Researcher: Which surface of the target, a protein-tyrosine-phosphatase from Bacillota, does this nanobody cover?

Modeller: A patch of loops and the start of a helix, where prolines and a tyrosine lie among polar and charged side chains. All structures here are computed, and each change in binding is a model's prediction about the interface, not a measurement.

Researcher: The target sequence is: MIKVMFVCHGNICRSPMAEFIMKKLVSDCGLTDEFYIASSATSTEELGNPVYPPARSELAEHSIGCAGKTAVQLRKSDYEKYDYFIGMDTANIRNMNRIF

The starting nanobody is: QVQLQESGGGLVQAGGSLRLSCAASGSVSNIGFTTWYRQAPGKQREWVATMYRSGSLYYASSVEGRFTLSRDNAKNTVYLQMNSLKPEDTAVYYCNLYYRGEDYWGQGTQVTVSS

The predicted pose of the binder on its target:
Amino acid sequence: MIKVMFVCHGNICRSPMAEFIMKKLVSDCGLTDEFYIASSATSTEELGNPVYPPARSELAEHSIGCAGKTAVQLRKSDYEKYDYFIGMDTANIRNMNRIF
Amino acid sequence: QVQLQESGGGLVQAGGSLRLSCAASGSVSNIGFTTWYRQAPGKQREWVATMYRSGSLYYASSVEGRFTLSRDNAKNTVYLQMNSLKPEDTAVYYCNLYYRGEDYWGQGTQVTVSS
Repeated sequence: MIKVMFVCHGNICRSPMAEFIMKKLVSDCGLTDEFYIASSATSTEELGNPVYPPARSELAEHSIGCAGKTAVQLRKSDYEKYDYFIGMDTANIRNMNRIF
Repeated sequence: QVQLQESGGGLVQAGGSLRLSCAASGSVSNIGFTTWYRQAPGKQREWVATMYRSGSLYYASSVEGRFTLSRDNAKNTVYLQMNSLKPEDTAVYYCNLYYRGEDYWGQGTQVTVSS
């Protein structure tokens, strides 16, 4: 099982989009049991907030749901739980390095 | 059950202003996560602006600097102040409340901006 964590600043737009797009792609390929996919934030600004409505609408245009997703914080303990951490920009990478 | 009522639409000349209201009633403790959409005839529904329960505010680039969201918690109402209106702002404006995992919609209010 390959465990992937997408990371952005707030976890309401870019990283949730990447999470649910990858979940859809994995499912369409029949590989759901091969992957564990999540997303989280490098900041606390949006914790608990649902996915950004324009991002939710864009996903829905491609028949991709994100119901129930709320912003969560990347934690130092996640380092040992996931195989890959994928940032959406260079600031995400710098901030991840500070947490880990 | 939650009901939403939009109001404040109308006919206005280009450069004018309108204030839309979205009032929530029923089994809702506050009007937190509220989004405005608009739809012109023959076009897809377009995202306009979002207020998160936390107070975070986001605007479409086409309206940023001209439209302002605000909230009156005592009245369970969100406002969309629309300034410097243009003919391309002509649409039916809908408010959406995302509350306890459910989307609630009003019936819409017509905004018409004449040149």

Numbering runs sequentially along each chain, without an antibody scheme. How do the two meet?

Modeller: The binder's Phe33, Trp47, Thr50 and Tyr98 lie along the target's stretch from Pro50 to Arg56. Its CDR2 reaches the target's Ile12, Glu46 and Asn49, and its Asp103 pairs with the target's Arg56. Both chains have a Tyr52. Each variant is compared with the template, the best design so far.

Researcher: What does Tyr98Phe do?

Modeller: Predicted affinity falls. In the template, this CDR3 tyrosine rests against the target's Pro50 and Arg56, while the variant cannot be placed with confidence. Phenylalanine keeps the ring and lacks only the hydroxyl, so that group seems to matter, although no hydrogen bond in the template explains why.

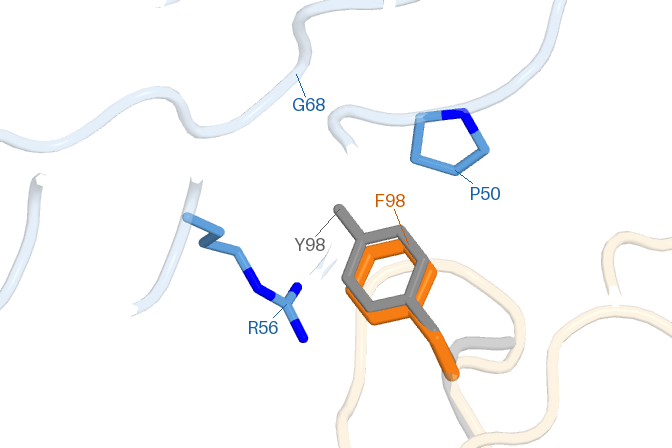
Tyr98Phe near the target's Pro50, Arg56 and Gly68, with the old side chain gray, the new one orange and target residues blue. Throughout, dashed lines are the polar contacts of just the one model drawn; some don't hold up in repeat predictions, and the text doesn't count them.

Researcher: And Thr35Ile + Tyr58Glu?

Modeller: Predicted affinity falls sharply, and no reliable pose emerges. The binder's Thr35, in CDR1, only grazes the target's Pro53. Its Tyr58, in CDR2, lies against the target's Ile12 and Tyr52 and hydrogen-bonds to Glu46. Glutamate would remove that ring and bring a negative charge near another, though the pair doesn't isolate this effect.

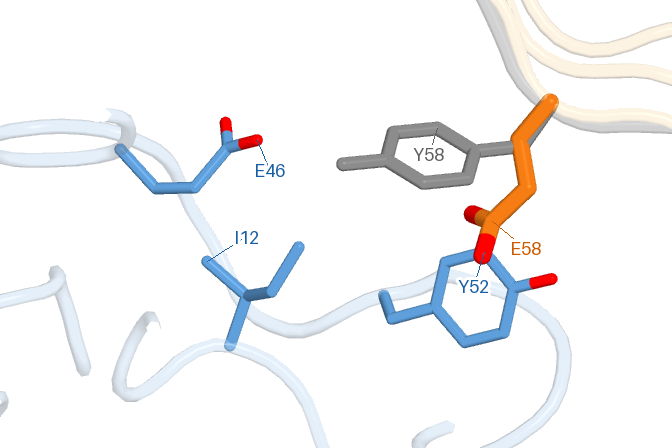
Tyr58Glu, laid onto the template's pose, with the target's Ile12, Glu46 and Tyr52.

Researcher: How does Thr50Ile + Ser56His fare?

Modeller: There is a large fall in predicted affinity. In CDR2, Thr50 sits against the target's Pro53 and Ser56 hydrogen-bonds to the target's Glu46. Both replacements are bulkier and might crowd the interface, but the variant's position is too uncertain to confirm that.

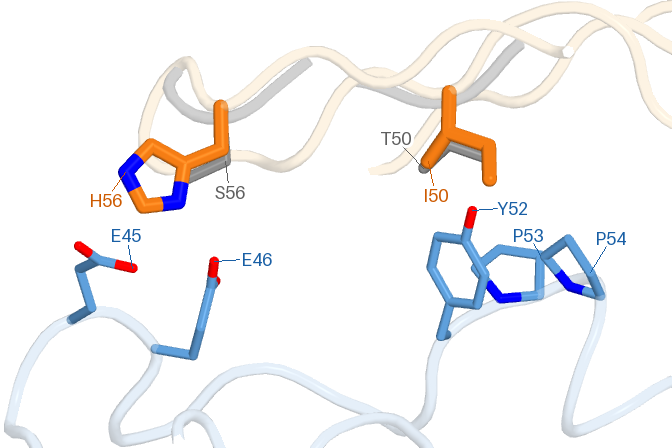
Thr50Ile and Ser56His with the target's Glu46, Tyr52, Pro53 and Pro54.

Researcher: What about Thr35Asp + Tyr58Arg?

Modeller: Predicted affinity falls steeply, with no dependable pose. Arginine could in principle pair with the target's Glu46, but may be a poor substitute for a ring against the target's Ile12 and Tyr52. Aspartate also puts a charge near the target's nonpolar Pro53, so either replacement could be responsible.

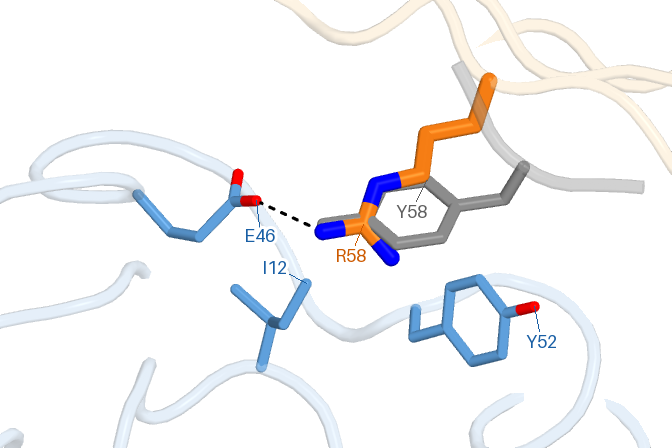
Tyr58Arg beside the target's Ile12, Glu46 and Tyr52.

Researcher: What happens with Thr50Gln + Tyr98Ser?

Modeller: Predicted affinity falls a long way, and the binder's placement becomes uncertain. Glutamine puts a longer polar chain where threonine meets the target's Pro53. Serine has a hydroxyl but is too short to cover the target's Pro50 and Arg56 as tyrosine does. Together with Tyr98Phe, this suggests that position 98 may need the whole tyrosine.

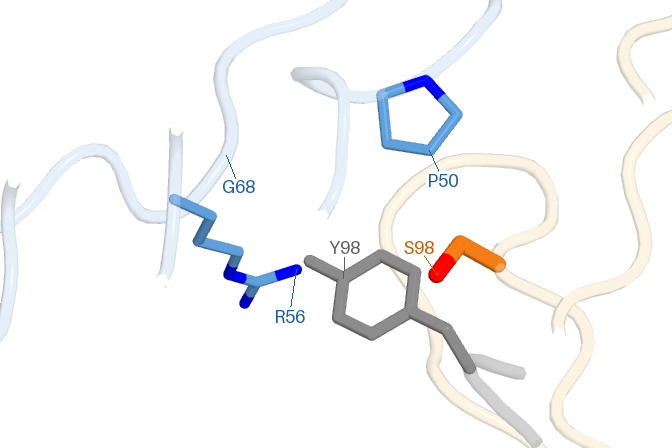
Tyr98Ser with the target's Pro50, Arg56 and Gly68.

Researcher: And Phe33Arg + Tyr98Ile?

Modeller: The fall in predicted affinity is large, and the complex is poorly defined. The binder's Phe33, in CDR1, covers the target's Pro50 and Pro53, whose rings suit a nonpolar partner. Arginine would bring a charge there, not far from the target's like-charged Arg56. Isoleucine meanwhile removes both ring and hydroxyl at 98, and the two effects can't be separated.

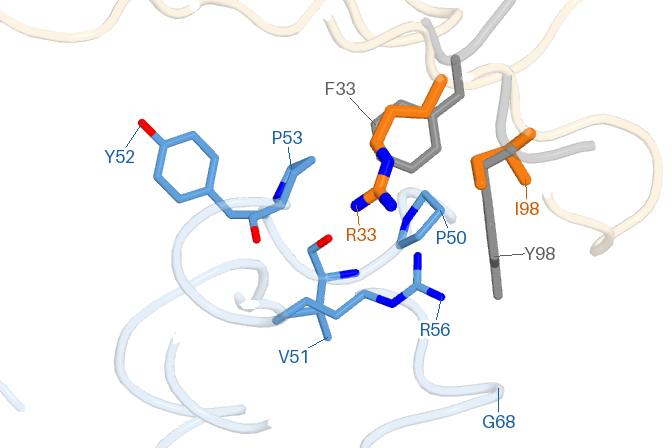
Phe33Arg and Tyr98Ile, laid onto the template's pose, with the target's Pro50, Pro53 and Arg56.

Researcher: What does Tyr58Asn do by itself?

Modeller: Predicted affinity falls sharply, with no trustworthy pose, so losing this tyrosine is enough alone. Asparagine can donate hydrogen bonds, but it is probably too short to reach the target's Glu46 while covering the target's Ile12 and Tyr52.

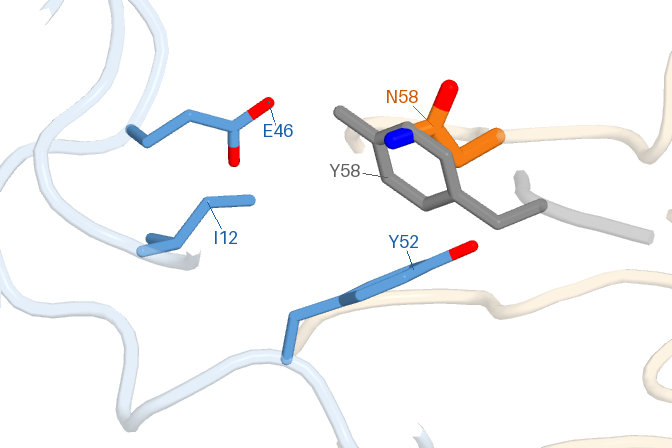
Tyr58Asn near the target's Ile12, Glu46 and Tyr52.

Researcher: How about Tyr58Pro + Asp103Glu?

Modeller: Predicted affinity falls heavily, and the binder finds no clear position. Proline offers no hydrogen bond to the target's Glu46 and may distort the binder's strand. In CDR3, glutamate keeps the charge that Asp103 uses in its salt bridge to the target's Arg56, but lengthens the reach. Since losing Tyr58 is already costly, this says little about glutamate.

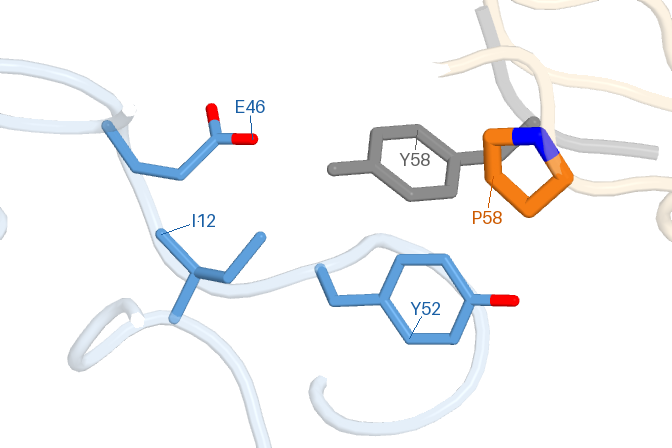
Tyr58Pro with the target's Ile12, Glu46 and Tyr52.

Researcher: And Ser54Asn + Asp103Asn?

Modeller: Predicted affinity falls here, and the pose is unreliable. The binder's Ser54, in CDR2, only brushes the target's Glu46 and Asn49. Asparagine at 103 keeps aspartate's shape but lacks the charge for a salt bridge with the target's Arg56. That is a plausible cause, though the replacement at 54 may contribute.

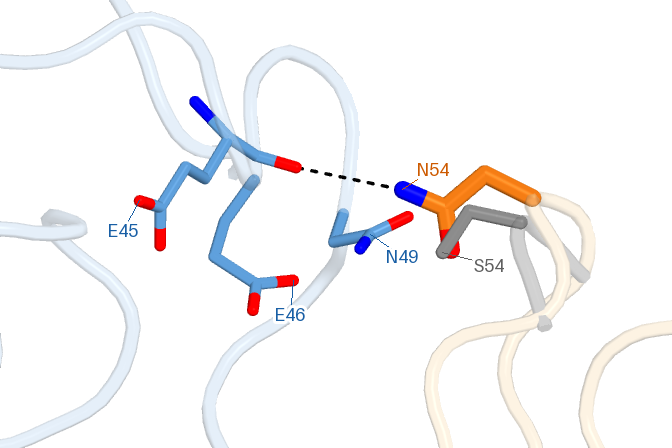
Ser54Asn near the target's Glu45, Glu46 and Asn49.

Researcher: What comes of Tyr52Ile + Ser56Lys?

Modeller: A steep fall in predicted affinity, with no settled pose. The binder's Tyr52, in CDR2, nestles against the target's Ile12, Asn49 and Pro50 and hydrogen-bonds to the backbone of the target's Pro50 and Tyr52. An isoleucine side chain cannot make those bonds. Lysine might attract the target's Glu46, but it is much longer than serine, and any benefit fails to offset the loss.

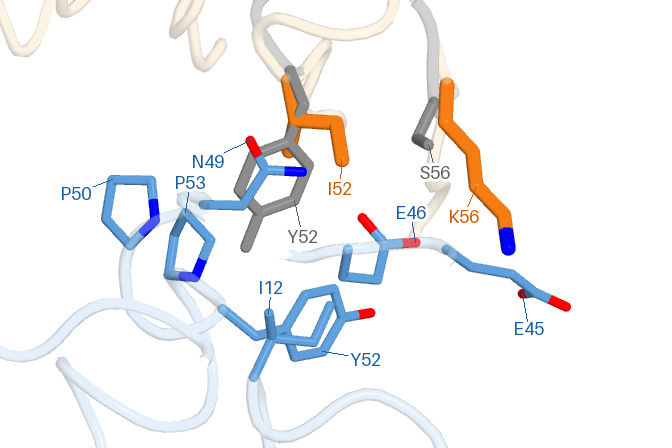
Tyr52Ile and Ser56Lys, laid onto the template's pose, with the target's Ile12, Glu46, Asn49, Pro50 and Tyr52.

Researcher: What about Ser56Glu + Asp103Asn?

Modeller: Predicted affinity falls markedly, leaving the placement in doubt. Glutamate would face the target's Glu46 with a like charge where serine offers a hydrogen bond, and asparagine gives up the salt bridge to the target's Arg56. The fall exceeds that of Ser54Asn + Asp103Asn, which hints that Ser56Glu adds its own cost.

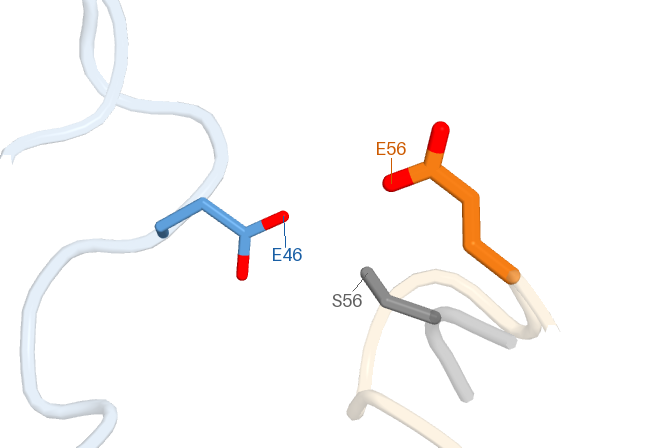
Ser56Glu beside the target's Glu46.

Researcher: And Tyr58Asp?

Modeller: Predicted affinity falls far, without a credible pose. Aspartate is too small to replace the ring against the target's Ile12 and Tyr52, and could repel Glu46. Neutral asparagine also does badly, so the missing tyrosine is a better common explanation than charge.

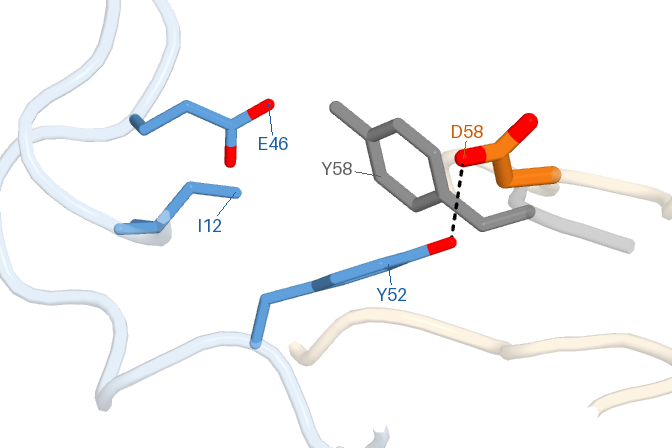
Tyr58Asp with the target's Ile12, Glu46 and Tyr52.

Researcher: What does Tyr99Leu do?

Modeller: Predicted affinity rises sharply, and this variant becomes the template. Neither tyrosine nor leucine at this CDR3 position keeps a steady contact with the target, so the contacts don't explain the gain. Leucine might help the loop present the binder's Tyr98 and Asp103, but that is conjecture.

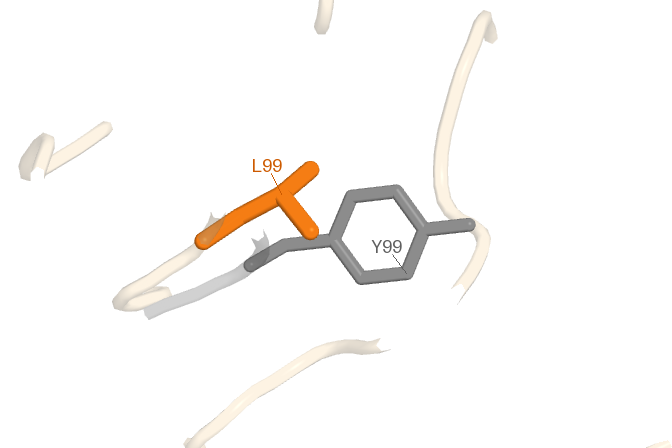
Tyr99Leu, with no target residue close enough to be drawn.

Researcher: On that template, what about Gly32Leu + Ser54Thr?

Modeller: Predicted affinity rises, and both replacements are carried forward. In CDR1, Gly32 hardly reaches the target's Pro50, whereas leucine sits against it. In this template Ser54 hydrogen-bonds to the target's Asn49, and threonine keeps that bond while also packing against the same residue. Each adds nonpolar surface at the interface, which could explain the gain, but their shares are unknown.

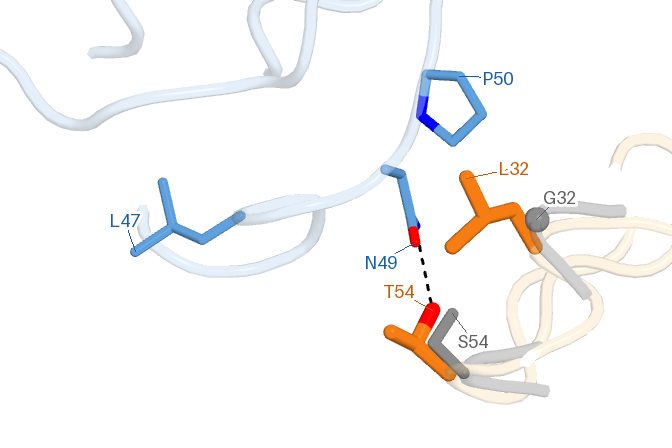
Gly32Leu and Ser54Thr with the target's Leu47, Asn49 and Pro50.

Researcher: How does Phe33Met + Gly101Asp fare?

Modeller: There is a rise in predicted affinity, and the pair joins the template. Methionine covers the target's Pro50 and Pro53 as phenylalanine does, so an aromatic ring appears unnecessary there. In CDR3, Gly101 has no lasting contact, and aspartate just skims the target's Gly68. The contacts change too little to explain the gain or assign it to either replacement.

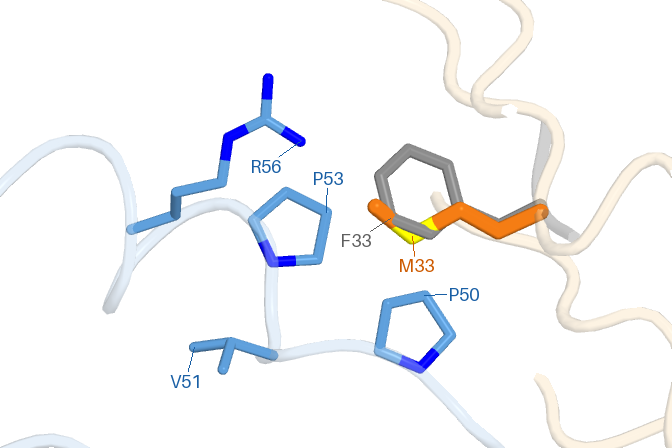
Phe33Met with the target's Pro50, Val51, Pro53 and Arg56.

Researcher: And Leu32Phe + Tyr52Pro?

Modeller: Predicted affinity falls sharply and the pose becomes uncertain, so the template stays. Phenylalanine may be too bulky where leucine meets the target's Pro50. The likelier cause is proline, which cannot reproduce the tyrosine's packing or its hydrogen bonds to the target's backbone, and may bend CDR2. Both variants lacking the binder's Tyr52 do badly, although each has a second replacement.

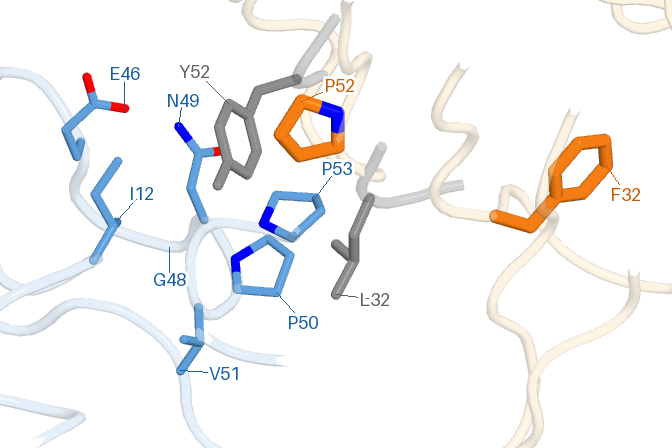
Leu32Phe and Tyr52Pro with the target's Ile12, Asn49, Pro50 and Pro53.

Researcher: Which design is best overall?

Modeller: The one with Gly32Leu + Phe33Met + Ser54Thr + Tyr99Leu + Gly101Asp. Its predicted affinity is far above that of the start, and its interface is modelled with confidence.

Its sequence is: QVQLQESGGGLVQAGGSLRLSCAASGSVSNILMTTWYRQAPGKQREWVATMYRTGSLYYASSVEGRFTLSRDNAKNTVYLQMNSLKPEDTAVYYCNLYLRDEDYWGQGTQVTVSS

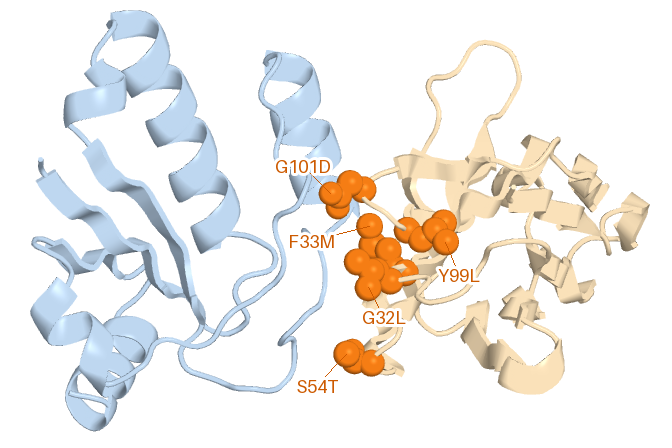
The whole final complex, with the target pale blue, the binder pale orange and side chains that differ from the start as orange spheres.

Researcher: What does this target want from a binder?

Modeller: The predictions favor binder tyrosines at 52, 58 and 98. The first meets the target's backbone, the second spans its Ile12, Tyr52 and Glu46, and the third covers its Pro50 and Arg56. Single replacements support 58 and 98, while the evidence for 52 comes from pairs.

Over the target's prolines, they favor nonpolar binder side chains such as Leu32 and Met33, alongside the compact Thr50 and the framework's Trp47, which is never varied. The target's polar groups appear suited to small hydroxyl residues, Thr54 for its Asn49 and Ser56 for its Glu46, and to the acidic Asp103 for its Arg56. Leucine is favored at binder position 99 despite making no steady contact, and Asp101 is kept without separate evidence.

The predictions argue against replacing those three tyrosines. More tentatively, since the evidence is mostly paired, they argue against bulkier residues at binder positions 50 and 56, charges against the target's prolines, acids facing its Glu46, and removing the charge opposite its Arg56.